Student: The target is a DUF4258 domain-containing protein from Nitrosotenuis: MGSSLGSTQPNRLRVIFTDHARSRAVDRGIDENEIVRIVNNPIEEIFDQKNSNFKCYGQAMDYYIKQTRYLMIVHSGKFNNSVKIITSMWIDPQGLQFYGFNKI

The starting design is a 74-residue minibinder: MELERDEDPDEIEVLEYFMEFINMFNAAGGDEDVLEVIMEEVKERMREEGLPEEYIEMFEDEYEDFLRFLRERR

A model of the two together, with the target as the first chain:
């Protein structure tokens, strides 16, 4: 009875960072904890069929400029309660619209 | 020996350069008259980094998609 019981420990993802994703986060001033928070509950998530990866976004603090910005996360998909983060980068609304996001 | 690679890095690297292009375009105020100049500047940076021509072709494909996106926003 899986669907009606979904919830002694709901929505916990094991988030795995590649070396590339960690390095880019450091270079870009992105807090890995914000990546974890956003991938667990993004504003919007889409599958990019051309590149066979997932993109999602949320809002996070940019530590270098002390401003909240949109942060886009590229990941491998959520399988077996796991997700591998491939990269993350700051993005503005036009970039989000270009990639097909609609809730901006 | 090849350098260590994460996942499918050529497509991710192109994405990261294309995001740089978008950021430069928006920093110029979204002025469509400078699109080609900025696009060529980013391609030059990719060439200076020694990226394969295939990456530059992928970047150009995204740029054409972006031009289509801009025309359709009207």

Where do they meet?

Tutor: The target offers a basic patch around His20, Arg24 and Arg28, a largely nonpolar surface including Ile86, Met89 and Ile91, and a helix bearing Phe98 and Tyr99. The binder lays its first and third helices across them. Nothing here is measured; every structure and outcome is a prediction. Each trial makes swaps in the parent sequence, meaning the best binder so far, and is compared with it.

Student: Does binding get worse or better with p.Leu15Trp?

Tutor: Far worse, the prediction says. Leu15, in the first helix, rests against target Lys55, Val74 and Tyr99, whereas tryptophan yields no reliable pose. Its double ring is probably too bulky for that space.

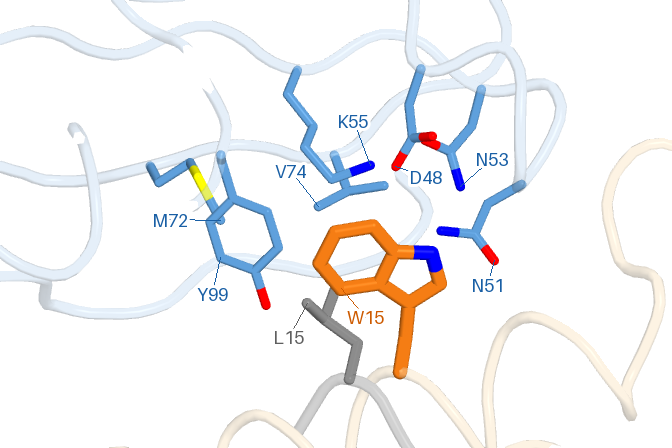
The p.Leu15Trp swap, old side chain gray and new orange, with target Lys55, Val74 and Tyr99 in blue. Throughout, dashed lines are the polar contacts of just the one model drawn; some don't hold up in repeat predictions, and the text doesn't count them.

Student: Does p.Ile12Ala improve binding, or is it a liability?

Tutor: It's a predicted liability. Ile12, on the same helix, contacts target Ile86, and with alanine the binder's placement becomes uncertain. A lone methyl group probably cannot reach that nonpolar partner.

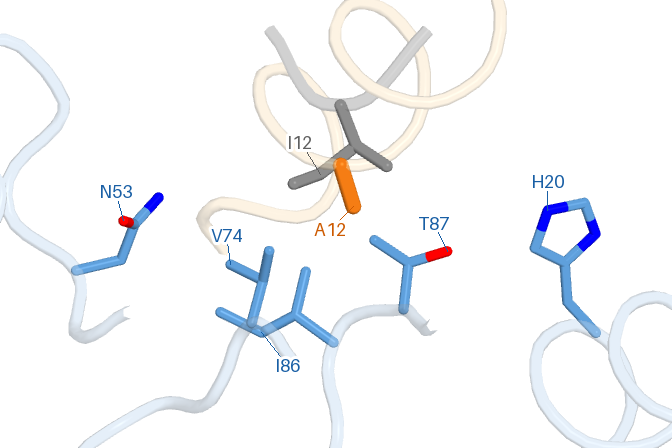
The p.Ile12Ala swap beside target Val74, Ile86 and Thr87.

Student: Consider p.Asp6Asn, p.Glu11Lys and p.Glu62Lys together. Do they raise, lower or preserve binding?

Tutor: They lower predicted binding. Binder loop residue 6 moves from target Thr18 to Ser76, and residue 11 loses a faint contact with target Asn51. In the third helix, residue 62 trades its salt bridge to target Lys50 for contact with Phe98. Binder Leu15 also leaves target Tyr99. No single swap can be blamed.

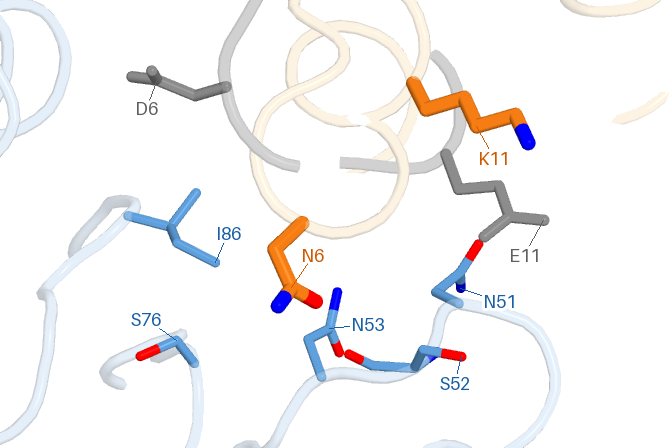
The p.Asp6Asn and p.Glu11Lys swaps near target Asn51 and Ser76, with the old binder laid onto the new pose.

Student: Does p.Ile12Asp leave binding unchanged?

Tutor: No, predicted binding falls sharply, and no dependable pose emerges. Aspartate would put a charge where isoleucine meets target Ile86. Together with the alanine result, this suggests a need for nonpolar bulk.

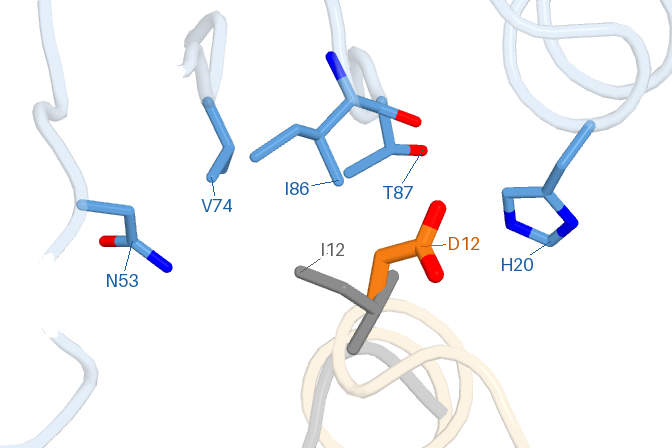
The p.Ile12Asp swap beside target Val74, Ile86 and Thr87.

Student: Does p.Ile22Gly cost us anything?

Tutor: Yes, a great deal of predicted binding. Ile22 lies against target Gly95, and without it the pose is uncertain. Glycine removes the side chain and may also loosen the first helix.

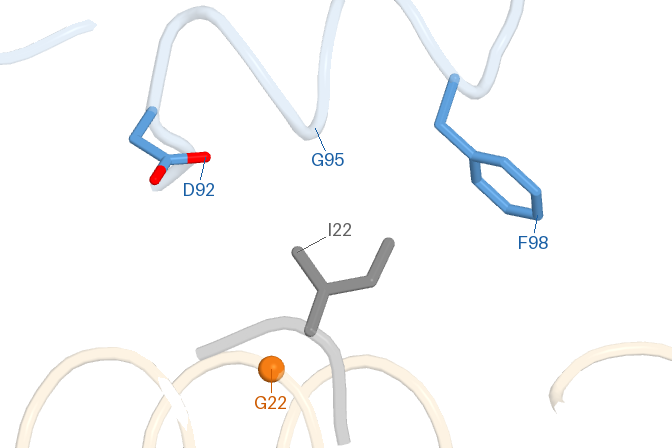
The p.Ile22Gly swap near target Asp92, Gly95 and Phe98.

Student: Is binding worse or better with p.Met19Val?

Tutor: Far better, by prediction. Met19, in the first helix, touches target Met72, Met89, Ile91 and Tyr99, and valine keeps all but Met72. Binder Asn23 gains a hydrogen bond to the backbone of target Trp90, although binder Glu62 and Asp65 lose their salt bridges to target Lys50. A compact nonpolar side chain may let the helix settle more snugly. This variant becomes the parent sequence.

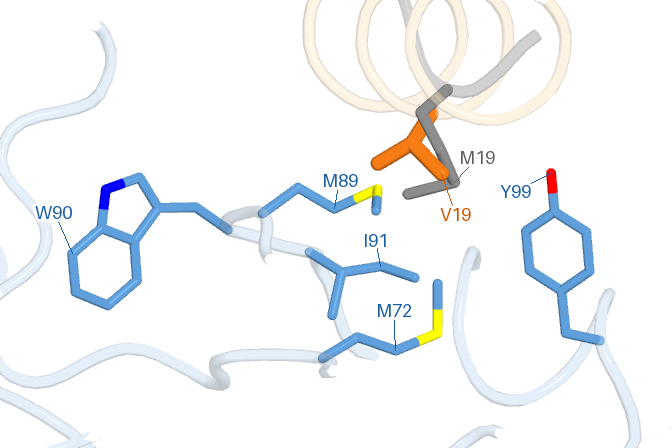
The p.Met19Val swap among target Met72, Met89, Trp90, Ile91 and Tyr99.

Student: Is p.Arg73Lys an improvement or a liability?

Tutor: Neither; it's predicted to be about neutral. Arg73, in the third helix, only grazes target Gln94 and Gln97. Lysine hydrogen-bonds to that Gln97, but such a peripheral bond may add little. The swap isn't kept.

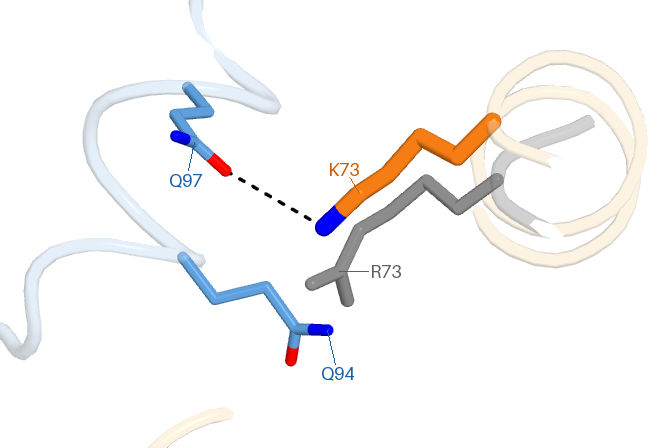
The p.Arg73Lys swap near target Gln94 and Gln97.

Student: Consider p.Glu16Thr, p.Asn23Arg and p.Phe69Leu. Do they raise, lower or preserve binding?

Tutor: They lower predicted binding greatly, leaving no trustworthy pose. In the parent sequence, Glu16 forms salt bridges with target Arg24 and Arg28 and hydrogen bonds with His20 and Thr87. Binder Asn23 bonds to the target backbone, and binder Phe69 covers target Gln94, Gln97 and Phe98. Losing the acid could matter, but the effects can't be separated.

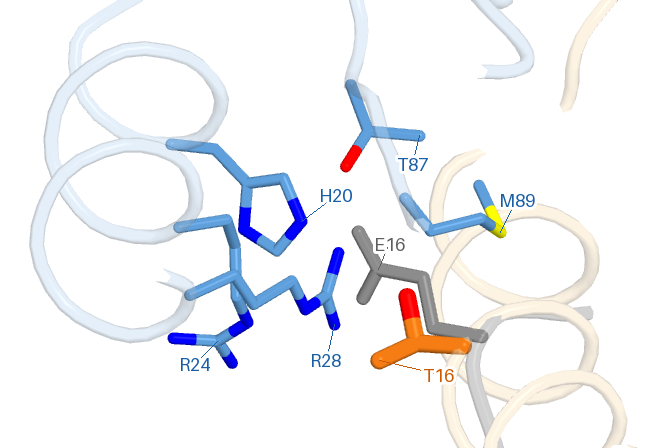
The p.Glu16Thr swap near target His20, Arg24, Arg28 and Thr87, with the variant laid onto the earlier pose.

Student: Does p.Val19Ser leave binding unchanged?

Tutor: No, modelled binding drops steeply. Serine still touches target Met89 and hydrogen-bonds to Tyr99, but loses Ile91. Binder Glu16 and Glu62 also stop packing against target Arg28 and Phe98, respectively. A hydroxyl seems a poor substitute for valine's nonpolar surface here.

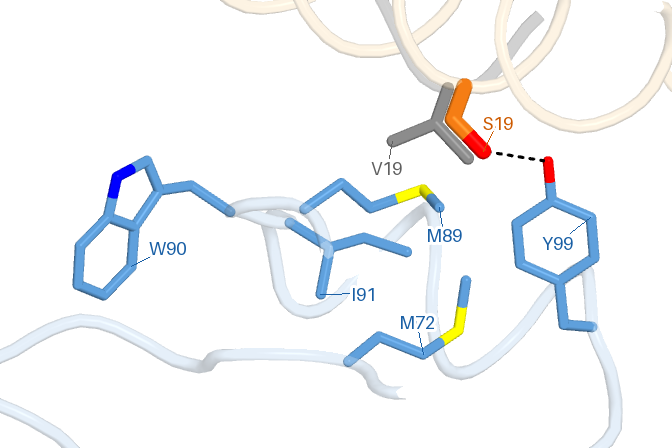
The p.Val19Ser swap among target Met89, Ile91 and Tyr99.

Student: Do p.Arg5Met, p.Phe18Trp and p.Asp65Pro cost us anything?

Tutor: Yes, binding is expected to weaken. Binder loop residue 5 has no lasting contact either way. Phe18 leans on target Phe98, while tryptophan merely brushes Tyr99. Binder residue 65 stays against target Phe98, but Glu62 leaves it. The larger ring may fit badly, or proline may strain the third helix.

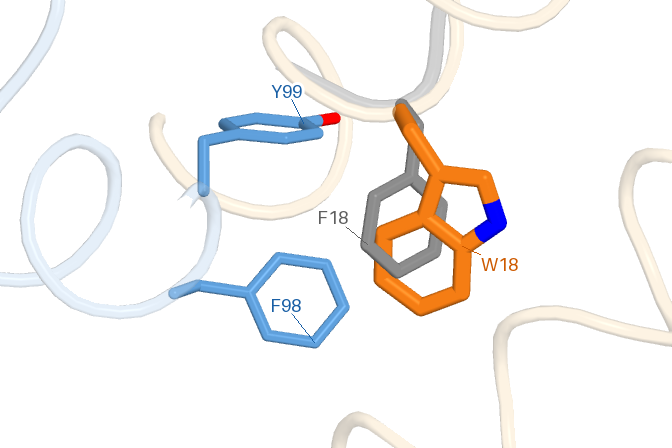
The p.Phe18Trp swap beside target Phe98 and Tyr99.

Student: Does binding get worse or better with p.Leu15Glu, p.Val19Tyr and p.Phe66Tyr?

Tutor: Far worse in the prediction, and the pose shifts. Glu15 gains a salt bridge to target Lys55 and hydrogen bonds to Asn51 and Asn53, but sits near the like-charged Asp48. Tyr19 leaves target Ile91 and Tyr99 and reaches Arg28, while Tyr66 hydrogen-bonds to target Gln94. Binder Ile12 loses its contacts. The new polar bonds apparently fail to repay the disturbed packing.

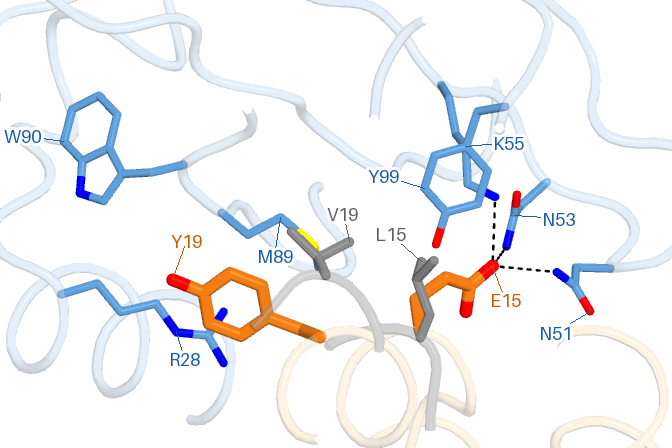
The p.Leu15Glu and p.Val19Tyr swaps near target Arg28, Lys55, Met89 and Tyr99.

Student: Do p.Glu11Asp, p.Glu16Val and p.Asn23Tyr improve binding, or are they a liability?

Tutor: They're a severe predicted liability, with no reliable pose. Binder Glu11 hardly reaches target Asn51, so I suspect the other first-helix swaps. Valine cannot pair with the target's arginines, and tyrosine may disrupt the bond to target Trp90. Neither effect is isolated.

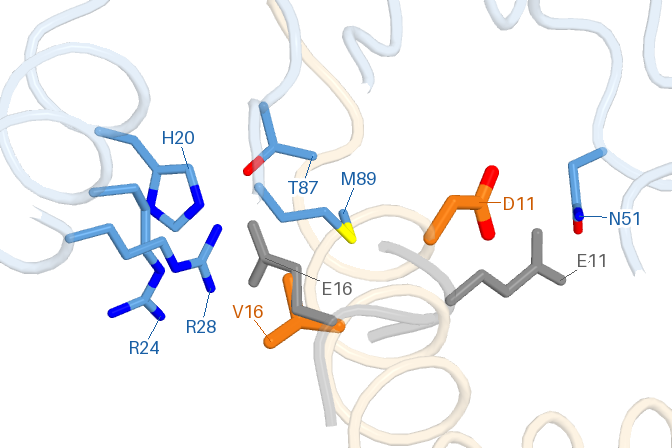
The p.Glu16Val and p.Glu11Asp swaps near target His20, Arg24, Arg28 and Asn51.

Student: Consider p.Phe18Tyr, p.Phe25Asn and p.Phe69Met. Is binding raised, lowered or preserved?

Tutor: Greatly lowered, as computed, and the binder's placement is unclear. Binder Phe18 and Phe69 both meet target Phe98 in the parent sequence, while Phe25 skims target Gln94. Disturbing this aromatic cluster is a plausible cause.

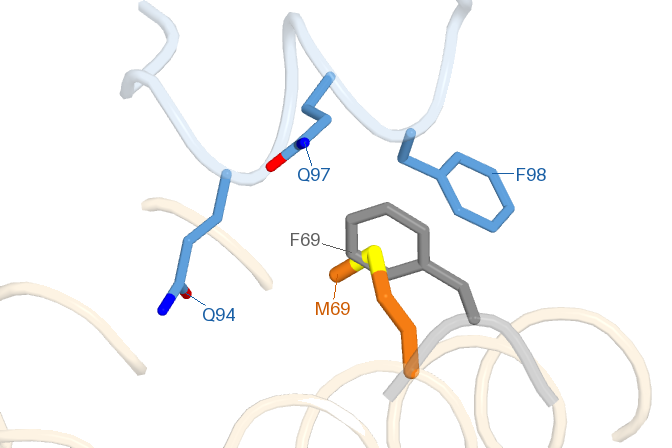
The p.Phe69Met swap beside target Gln94, Gln97 and Phe98.

Student: Does p.Phe69Ile alone leave binding unchanged?

Tutor: No, predicted binding goes far down. At this third-helix position, isoleucine retains target Phe98 but loses Gln94 and Gln97. Being nonpolar seems insufficient without the ring's broad, flat face.

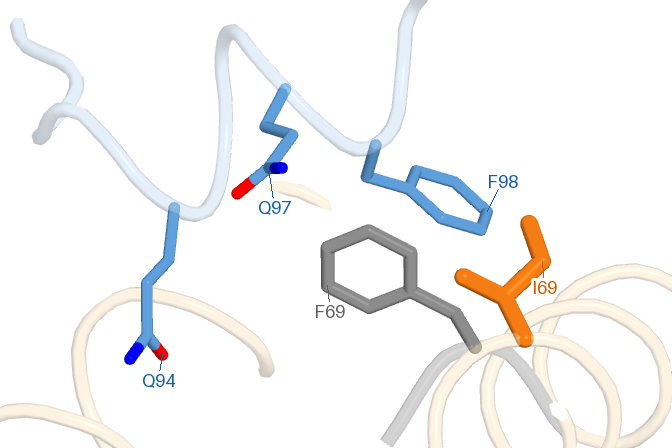
The p.Phe69Ile swap beside target Gln94, Gln97 and Phe98.

Student: Does p.Phe18Tyr alone cost us anything?

Tutor: Yes, the predicted loss is large. Tyrosine keeps the contact from the first helix to target Phe98, though binder Glu62 loses its own. The contacts don't explain so large an effect; perhaps the added hydroxyl is poorly accommodated.

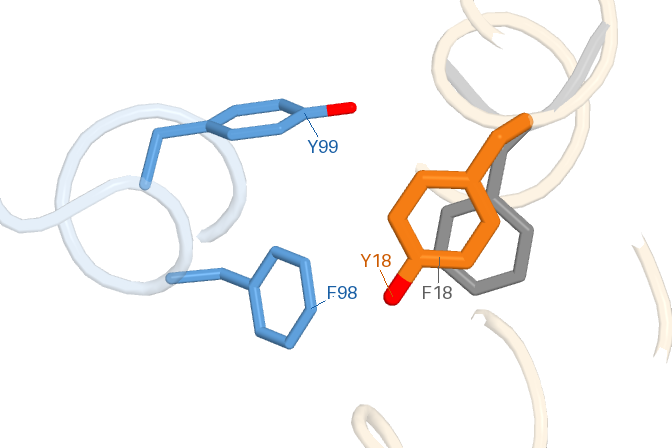
The p.Phe18Tyr swap beside target Phe98 and Tyr99.

Student: Is binding worse or better with p.Ile12Leu, p.Glu16Tyr and p.Phe69Val?

Tutor: Far worse, as modelled. Leu12 keeps target Ile86 but loses Thr87. Tyr16 lies against target Arg28 and Met89 without glutamate's salt bridges or hydrogen bonds, and Val69 scarcely reaches target Phe98. Binder Leu15 and Ile22 find new partners, which apparently don't compensate.

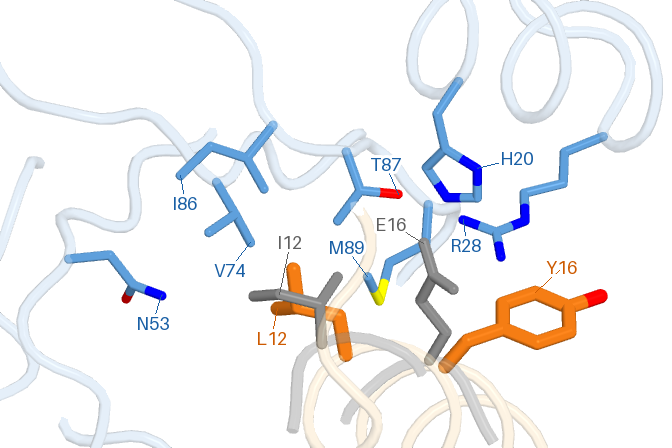
The p.Glu16Tyr and p.Ile12Leu swaps near target Arg28, Ile86, Thr87 and Met89.

Student: Does p.Phe69Arg improve binding, or is it a liability?

Tutor: It's predicted to be a major liability. Arginine touches target Phe98 and hydrogen-bonds to its backbone, but gives up Gln94 and Gln97. As with isoleucine, the missing aromatic ring seems to be the problem.

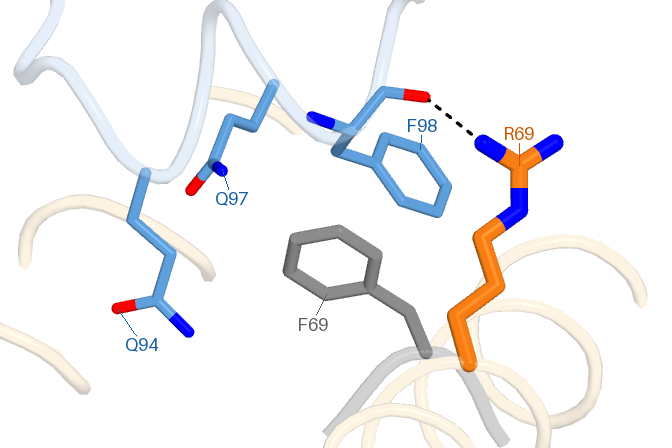
The p.Phe69Arg swap beside target Gln94, Gln97 and Phe98.

Student: Consider p.Pro9Leu, p.Glu11Lys and p.Ile22Met. Do they raise, lower or preserve binding?

Tutor: They raise predicted binding. All lie in the first helix. Leu9 reaches target His20, where proline had no stable contact, and residue 11 still only grazes target Asn51. Met22 keeps target Gly95 and adds Phe98 and Tyr99, plausibly because its long, flexible chain can fit against those rings. The credit belongs to the set, and all three swaps enter the parent sequence.

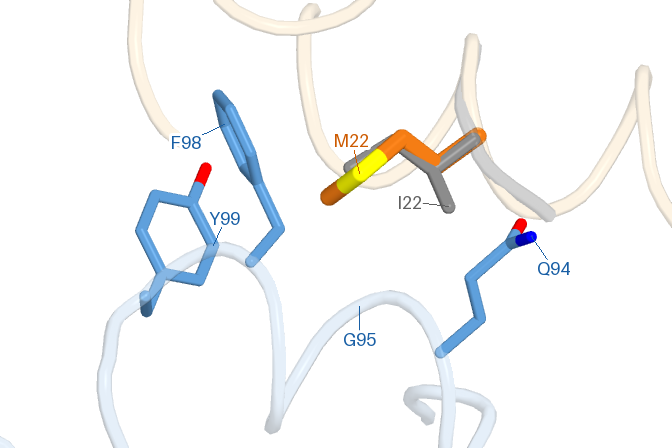
The p.Ile22Met swap among target Gly95, Phe98 and Tyr99.

Student: Does p.Ala27Arg leave binding unchanged?

Tutor: Yes, predicted binding is about the same. Neither side chain at this first-helix position holds a contact with the target, and the swap isn't kept.

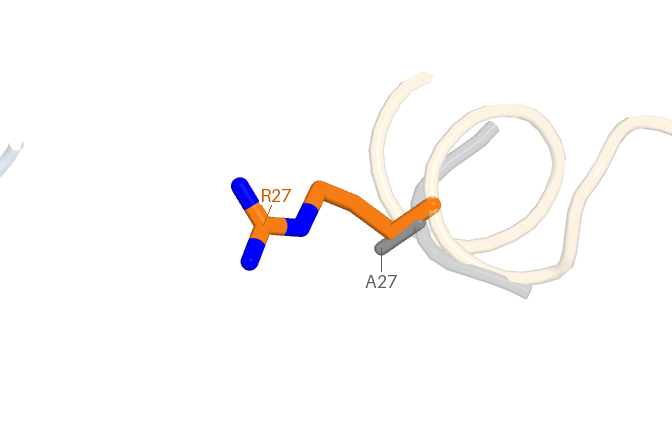
The p.Ala27Arg swap, with no target residue close enough to draw.

Student: Which design comes out best overall?

Tutor: The one carrying p.Pro9Leu, p.Glu11Lys, p.Met19Val and p.Ile22Met, which is predicted to bind far better than the start: MELERDEDLDKIEVLEYFVEFMNMFNAAGGDEDVLEVIMEEVKERMREEGLPEEYIEMFEDEYEDFLRFLRERR

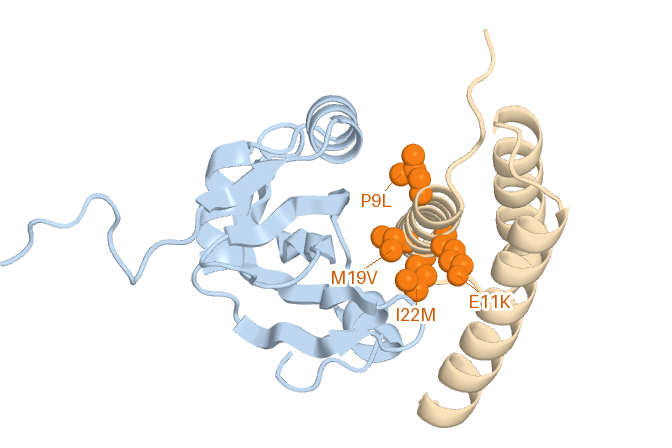
The whole final complex, target pale blue and binder pale orange, with side chains that differ from the start as orange spheres.

Student: So what does this target want from a binder?

Tutor: The predictions favor a first helix with well-sized nonpolar side chains: Ile12 against target Ile86, Leu15 against target Lys55 and Tyr99, and Val19 against target Met89, Ile91 and Tyr99. That valine is the clearest single gain, while Leu9 and Met22 are supported only as part of a group.

They also favor polar anchors, with Glu16 facing target Arg24 and Arg28 and Asn23 bonding to the backbone of target Trp90, though neither is changed alone. In the final model, binder Glu13 also pairs with target Arg24, and binder Asn26 with target Asp92. Around target Phe98, the preference is for phenylalanine at binder positions 18 and 69.

The predictions argue against alanine or aspartate at binder position 12, tryptophan at 15, serine at 19, glycine at 22, and replacing either phenylalanine, even with tyrosine at 18. At positions 19 and 69, they favor keeping close nonpolar packing over trading it for a new hydrogen bond.